# Designing a minibinder for a Lachnospiraceae phosphohydrolase

The target is a phosphohydrolase from a Lachnospiraceae bacterium.

Target sequence: MATYLKTYSGLKLDPVHPEEKDICIRDIAHALSLVCRGNGQTTHFYSVGQHCLNCEREAFTRGYDKRIRLACLLHDAAEAYMSDLIRPIKVMMPEYSVMESRLLNVIFNKYGLSDLSEEEWKLVKEIDDVLLEVDLAELLKEPAPEHGYRCLKWPDISFRPFTEVEEAYIKKAEELGVLAE

Starting binder: LEHLKGMSRVKQIKALRAPGMKGFEQLKEELTAEFKAAGLSERERKEKLDEELDPHMQGVSDDVNAKLDEINA

The two are predicted to dock like this:
């Protein structure tokens, strides 16, 4: 039995010791467009890929540079290979978080983001948190935030076929300097 | 641009984007008032604002990226 994940494009990723050669943007875009957010409990299918596109659009609207925009697009890219594990469970599994961070670092290294500063990460995390408020209120029917929504650009949280999301994700990555492989 | 050398990249970004963000906020306010006067709903206004503001932000983005490249070349 194989000790690796066979990816969509036919690469073989070792999830314990991930390597840049086994990562490509086509696999990330394809898988993220099919990984649901909220463990499928949202009102309709809303993928991690669509969420990352919305984060990038918010970074763009905030006037952030290509590095921060690309970091927003890729901030959940490890979930293309590990899925989106809900936080109440993830916090009970520290080895999962270690492996997830290791994989994300390999992905960031491949795409020129190895030197992303803590300040830059804070901007990415702020955008992620801002858009999470929308997800919780609009897709999971929690109360809207009392302070109002903090996004400058309303995210596209409508249903999108995964092939549209996959195509948009690849095109955005290319726009931000990721070379097609 | 010389005065930005030596700052962290985030501080450079915030300084470089500031004029464009002021223009964005002003344009957004003007268009919102125009669309309200035209009777557009909040949802309709958000959609039309996106169409009008995206070209402005593209210019801001291009300018910020070009200047960051110049500062940190």
């Amino acid at each position: 039995m194989a000790t690796y994940l066979k990816t969509y494009s036919g690469l073989k990723l070792d999830p314990v010791h991930p390597e840049e050669k086994d990562i490509c943007i086509r696999d990330i875009a394809h898988a993220l467009s099919l990984v649901c957010r909220g463990n499928g409990q949202t009102t309709h299918f809303y993928s991690v890929g669509q969420h990352c596109l919305n984060c990038e659009r918010e970074a763009f609207t905030r006037g952030y540079d290509k590095r921060i925009r690309l970091a927003c697009l890729l901030h959940d890219a490890a979930e293309a290979y590990m899925s989106d594990l809900i936080r109440p469970i993830k916090v009970m599994m520290p080895e999962y978080s270690v492996m997830e961070s290791r994989l994300l670092n390999v992905i960031f290294n491949k795409y020129g983001l190895s030197d992303l500063s803590e300040e830059e990460w804070k901007l990415v995390k702020e955008i992620d948190d801002v858009l999470l408020e929308v997800d919780l209120a609009e897709l999971l029917k929690e109360p809207a935030p009392e302070h109002g929504y903090r996004c400058l650009k309303w995210p596209d949280i409508s249903f999108r076929p995964f092939t549209e999301v996959e195509e948009a994700y690849i095109k955005k990555a290319e726009e931000l300097g990721v070379l097609a492989e | 641009l010389e005065h930005l050398k030596g700052m962290s990249r985030v501080k450079q970004i915030k300084a470089l984007r500031a004029p464009g963000m002021k223009g964005f906020e002003q344009l957004k306010e003007e268009l919102t008032a125009e669309f309200k006067a035209a009777g557009l709903s909040e949802r309709e206004r958000k959609e039309k604002l996106d169409e009008e503001l995206d070209p402005h932000m593209q210019g801001v983005s291009d300018d910020v990226n070009a200047k960051l490249d110049e500062i940190n070349a």

All structures and binding outcomes here are computer predictions, not measurements.

## Design 1: D50E and Q58M

Q: Are the binder replacements D50E and Q58M positive, negative or null for affinity?

A: Strongly negative, most likely, compared with the parent (the best design so far, initially the starting binder). D50 forms salt bridges with target R57 and K153, and Q58 rests on target F60. Glutamate keeps the charge but may reach too far; the variant has no reliable pose to check.

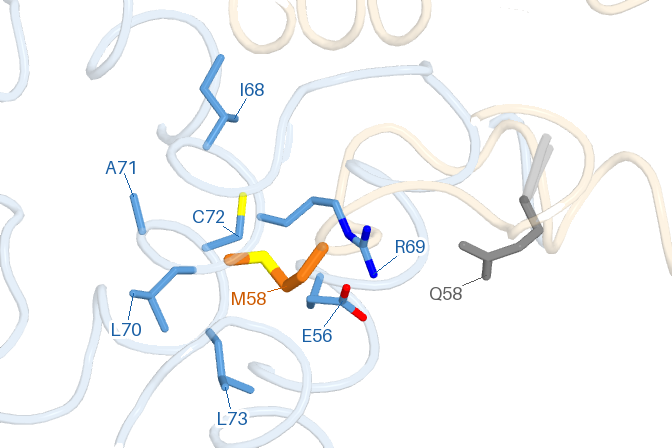
Q58M on the parent's pose near target E56, I68 and R69, with the old side chain gray, the new orange and target residues blue. Only one of the repeated predictions is pictured each time, with dashes for its possible hydrogen bonds; the text counts only contacts that most of the models share.

## Design 2: M57Y and S61W

Q: Does the M57Y/S61W variant lose affinity?

A: Yes, a large loss is predicted. M57 and S61 both contact target F60, and S61 hydrogen-bonds to target R69. The variant cannot be placed confidently, perhaps because two bulky rings crowd this patch.

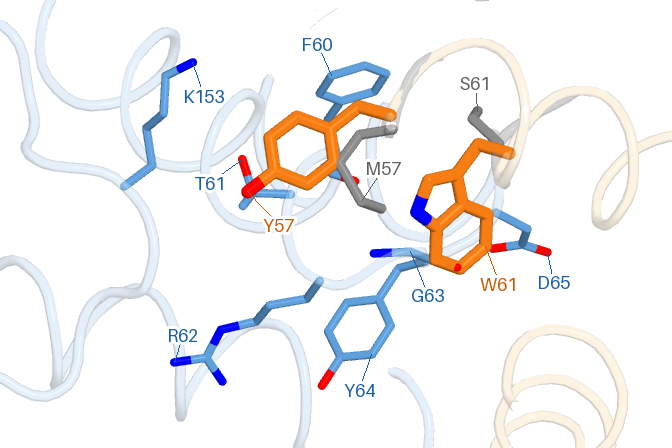
M57Y and S61W on the parent's pose, near target F60 and T61.

## Design 3: R9W and K28T

Q: Is binding impaired by R9W and K28T?

A: Yes, severely in the model, which finds no dependable pose. Tryptophan cannot reproduce R9's salt bridges to target D65 and E120. That seems the likelier cause, since K28 only grazes target L152.

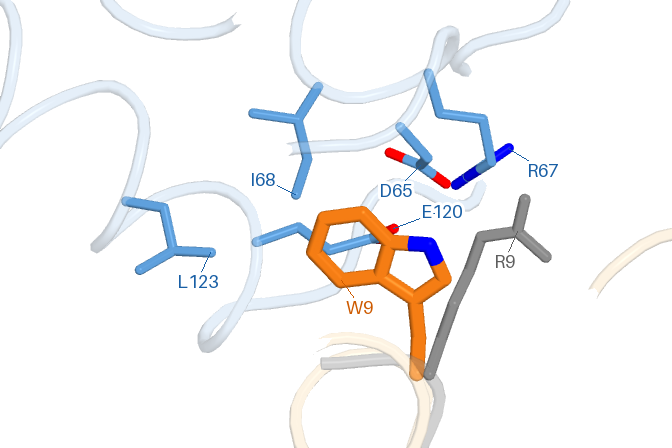
R9W on the parent's pose, near target D65, R67 and E120.

## Design 4: M21L and D50R

Q: How do M21L and D50R rate for affinity?

A: Strongly negative, most likely. M21 lies against target R62, while D50 pairs with target R57 and K153. Reversing that charge could turn attraction into repulsion, though the new pose is uncertain.

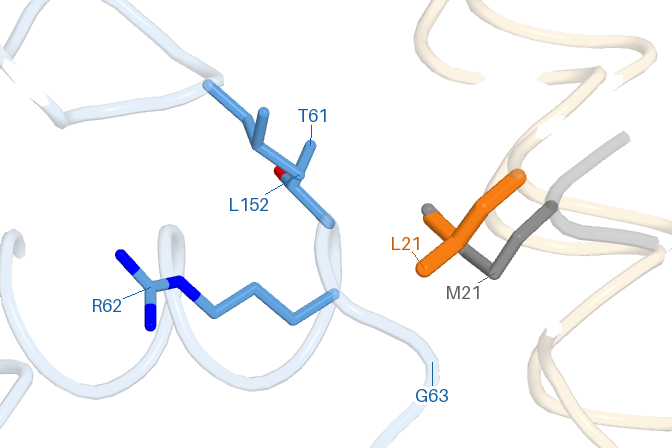
M21L beside target T61 and R62.

## Design 5: V10P and N65E

Q: Does the V10P/N65E variant lose affinity?

A: Yes, the expected loss is large, with no trustworthy pose. V10 nestles against target E119, E120 and L123, and proline may distort its helix. N65 hydrogen-bonds to the backbone of target K66, where glutamate would add negative charge beside target D65.

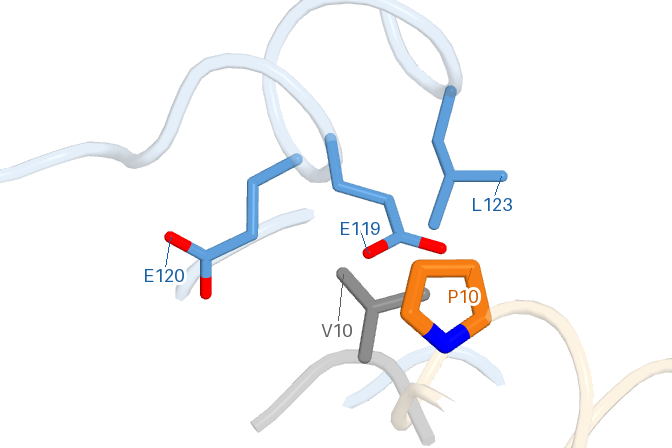
V10P facing target E119, E120 and L123.

## Design 6: R17H and M21E

Q: Is binding impaired by R17H and M21E?

A: Yes, badly, by prediction. Target R62 accepts a backbone hydrogen bond from R17 and touches M21. Histidine may fall short and glutamate offers less nonpolar surface, but no clear pose emerges.

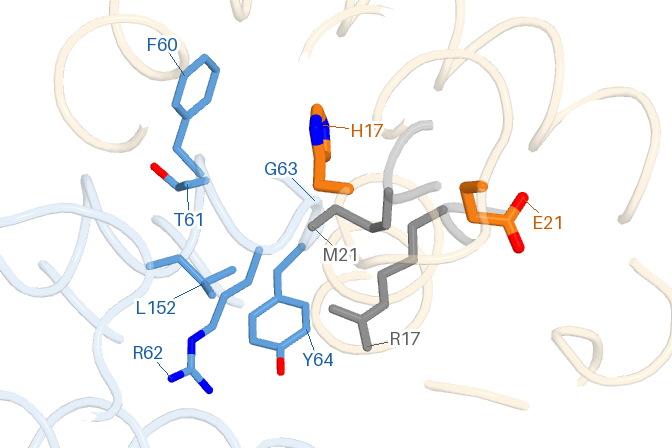
R17H and M21E on the parent's pose, near target R62, G63 and Y64.

## Design 7: K14L and Q26K

Q: Are K14L and Q26K positive, negative or null?

A: Positive, most likely, and this becomes the parent. K14 brushes target L123, whereas leucine brushes target Y64, which R17 stops packing against. Position 26 makes no lasting contact either way. A nonpolar residue may suit these neighbors, but such light contacts hardly explain the gain.

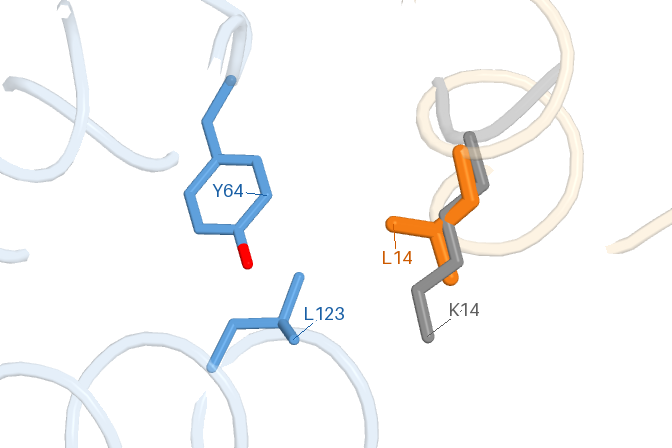
K14L near target Y64 and L123.

## Design 8: S8D and D54F

Q: Does the S8D/D54F variant lose affinity?

A: Yes, heavily in the model. Position 8 gives up its hydrogen bond to target E119, which aspartate would tend to repel. Position 54 trades a salt bridge with target K153 for a glancing touch on target F60. Binder R17, M21 and F24 also lose packing, and a new hydrogen bond from S61 apparently cannot compensate.

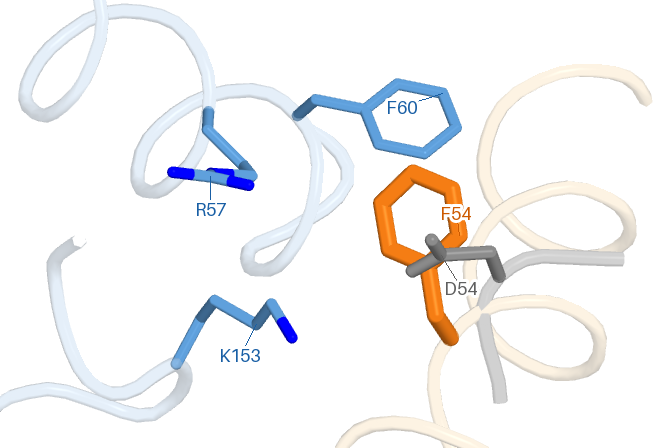
D54F near target R57, F60 and K153.

## Design 9: L14M and L68M

Q: Is binding impaired by L14M and L68M?

A: Not at all; predicted binding is enhanced, and both carry forward. Long, flexible M14 settles against both target Y64 and L123, while position 68 eases away from target D65. Binder R9, K46 and V64 gain packing too. M14 plausibly drives the gain, though it is not tested alone.

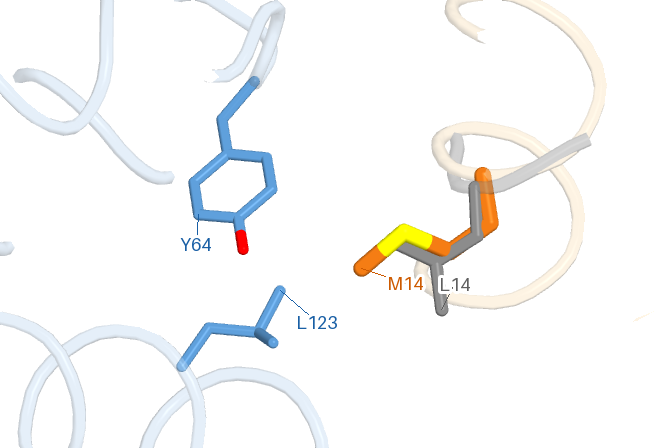
L14M beside target Y64 and L123.

## Design 10: R9K and Q58H

Q: How do R9K and Q58H rate?

A: Strongly negative, most likely, with no reliable pose. Lysine keeps the charge but may not span target D65 and E120 as arginine's broad tip does. Histidine could also disturb position 58's fit on target F60.

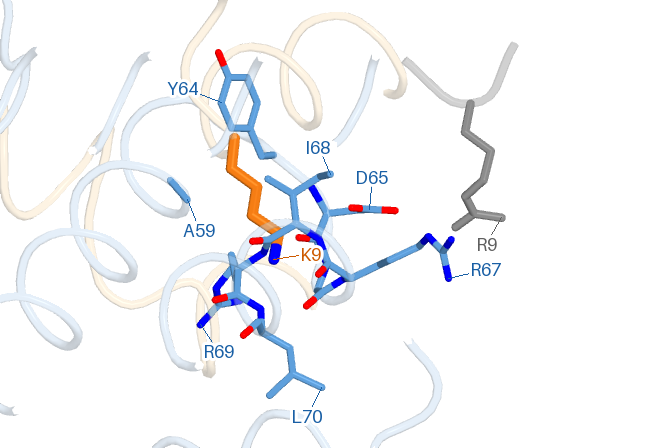
R9K on the parent's pose, near target D65 and R67.

## Design 11: V10P and N65E

Q: Does the current parent lose affinity with V10P and N65E?

A: Yes, a large loss is again predicted, and the pose is unresolved. The intervening replacements apparently cannot offset disturbing V10's packing around target L123 and N65's site beside target D65.

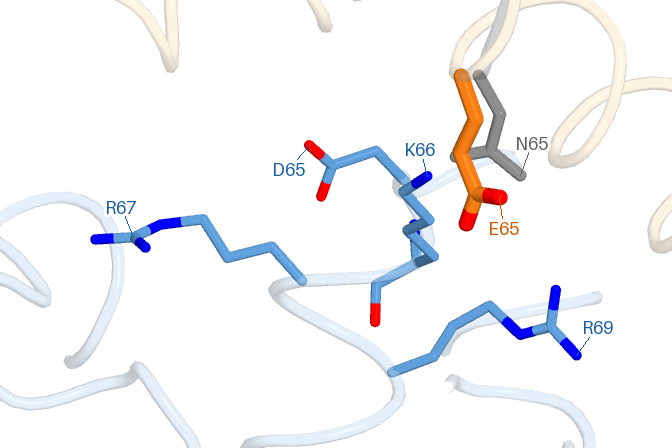
N65E on the parent's pose, near target D65 and K66.

## Design 12: K11N and V60N

Q: Is binding impaired by K11N and V60N?

A: Yes, severely in the model, which cannot dock it confidently. K11 only skims target E119, and V60 target G63, so contacts explain little. Asparagine is a poor helix former and may weaken both helices.

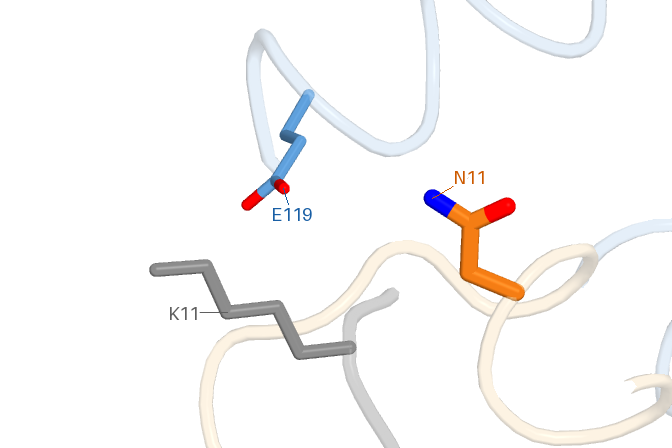
K11N on the parent's pose, near target E119.

## Design 13: I13E and N65A

Q: Are I13E and N65A positive, negative or null?

A: Strongly negative, most likely, leaving no credible pose. I13 sits against target Y64 and D65, an awkward place for an acid. Alanine cannot supply N65's side-chain hydrogen bond to the target's K66 backbone.

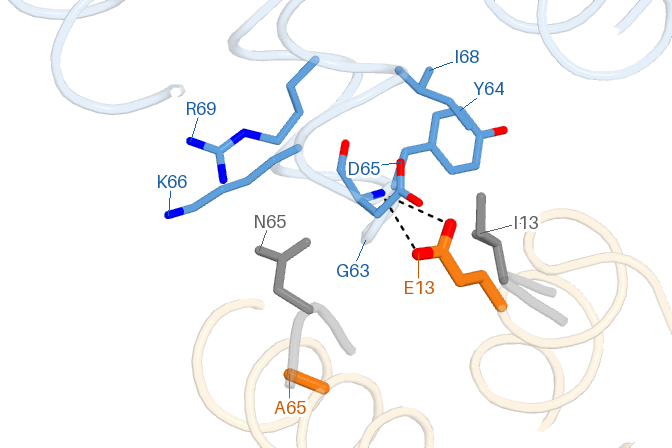
I13E and N65A near target Y64, D65 and K66.

## Design 14: S61N and N65E

Q: Does the S61N/N65E variant lose affinity?

A: Yes, the model predicts a loss. N61 hydrogen-bonds to the backbone of target F60 instead of target R69. E65 keeps its backbone bond but sits near like-charged target D65. Binder D69 loses its salt bridge to target K66, and R9 and V64 lose some packing. Since a pose survives with N65E here, V10P probably contributes to the larger losses in designs 5 and 11.

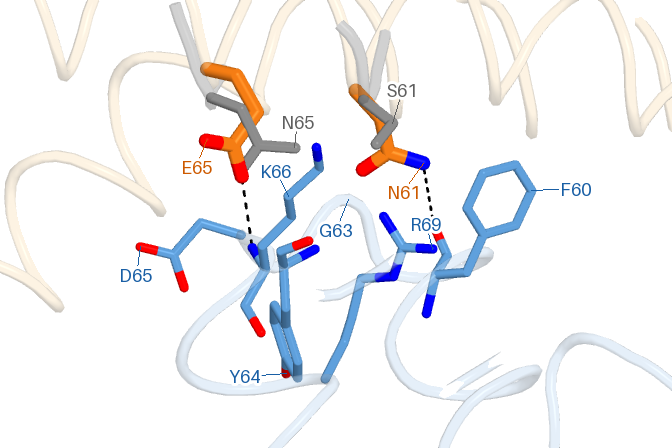
S61N and N65E near target F60, D65, K66 and R69.

## Design 15: F24R and P55A

Q: Is binding impaired by F24R and P55A?

A: No, it is predicted to improve, making this the parent. Contacts do not explain why: F24 packs against target T61 and L152, arginine merely grazes them, and binder K46 leaves target W154. Position 55 has no steady target contact, but removing its proline may stabilize the second helix.

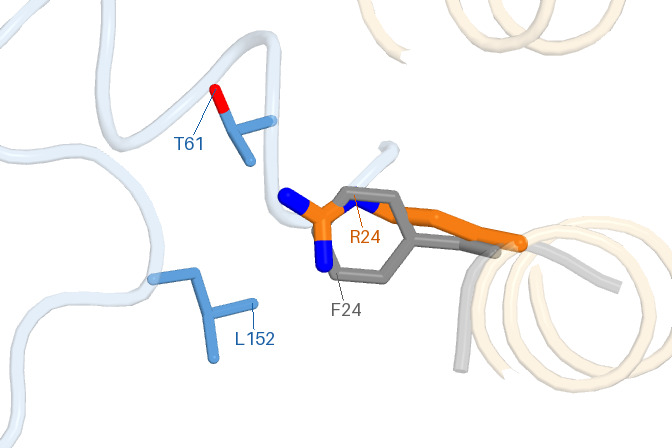
F24R near target T61 and L152.

## Design 16: S8N and V64P

Q: How do S8N and V64P rate?

A: Strongly negative, most likely, with no convincing pose. S8 hydrogen-bonds to target E119, and V64 leans on target D65. Asparagine may misplace that bond, while proline could kink the second helix.

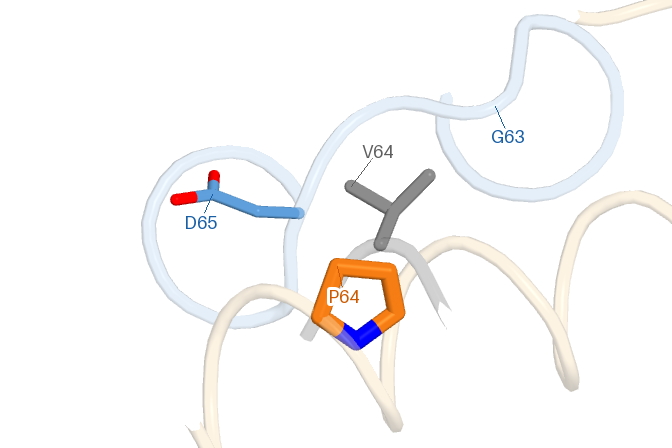
V64P on the parent's pose, near target G63 and D65.

## Design 17: I13E and R17I

Q: Does the I13E/R17I variant lose affinity?

A: Yes, a large drop is computed. E13 gains a hydrogen bond to the backbone of target D65 but approaches its negative charge and leaves target Y64. I17 touches target G63 and Y64 yet loses the bond to target R62's backbone. Binder V64 loses its packing too. The new contacts seem a poor exchange.

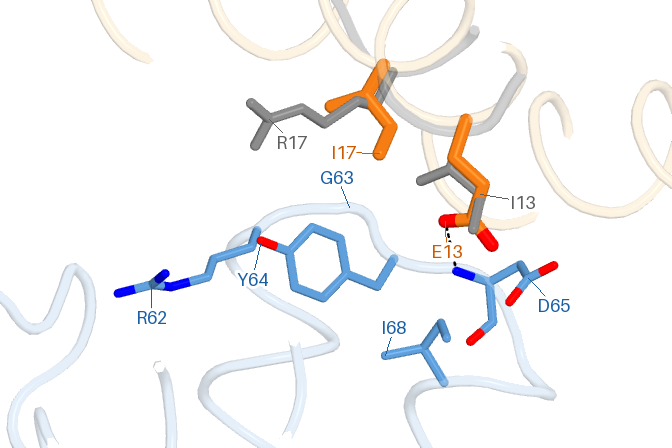
I13E and R17I near target R62, Y64 and D65.

## Design 18: R9P and R17A

Q: Is binding impaired by R9P and R17A?

A: Yes, greatly, by prediction. P9 forfeits the salt bridges to target D65 and E120. A17 still touches target G63 but cannot bond to target R62's backbone. Either loss could be responsible.

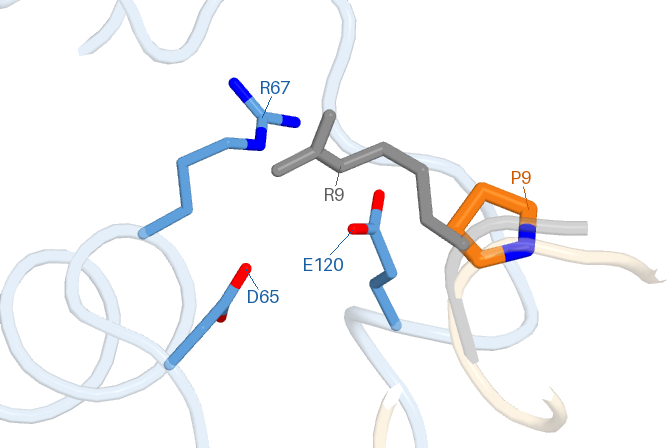
R9P near target D65, R67 and E120.

## What the target wants

Design 15 is the best overall. It carries K14M, F24R, Q26K, P55A and L68M, has a confidently modelled interface, and is predicted to bind far better than the start.

Final binder: LEHLKGMSRVKQIMALRAPGMKGREKLKEELTAEFKAAGLSERERKEKLDEELDAHMQGVSDDVNAKMDEINA

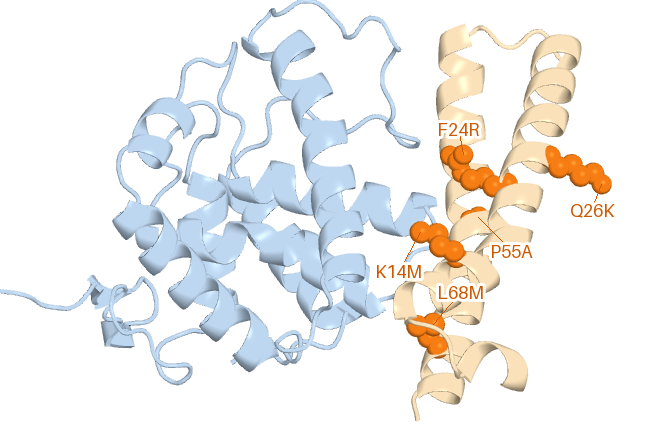
The final complex, with the target pale blue, the binder pale orange and side chains that differ from the start as orange spheres.

Replacements always come in pairs, so individual preferences are inferences. Along the binder's first helix, the predictions favor arginine at 9 for target D65 and E120, and at 17 for the target's R62 backbone. Nonpolar V10, I13 and M14 cover the patch around target Y64 and L123, flanked by S8 bonding to target E119 and M21 against target R62.

On the second helix, they favor M57, Q58 and a small S61 around target F60, neutral N65 for the target's K66 backbone, and acids at 54 and 69 for target K153 and K66.

They disfavor acids at binder positions 8, 13 and 65, bulky rings at 57 and 61, changes to D50, and new prolines in either helix.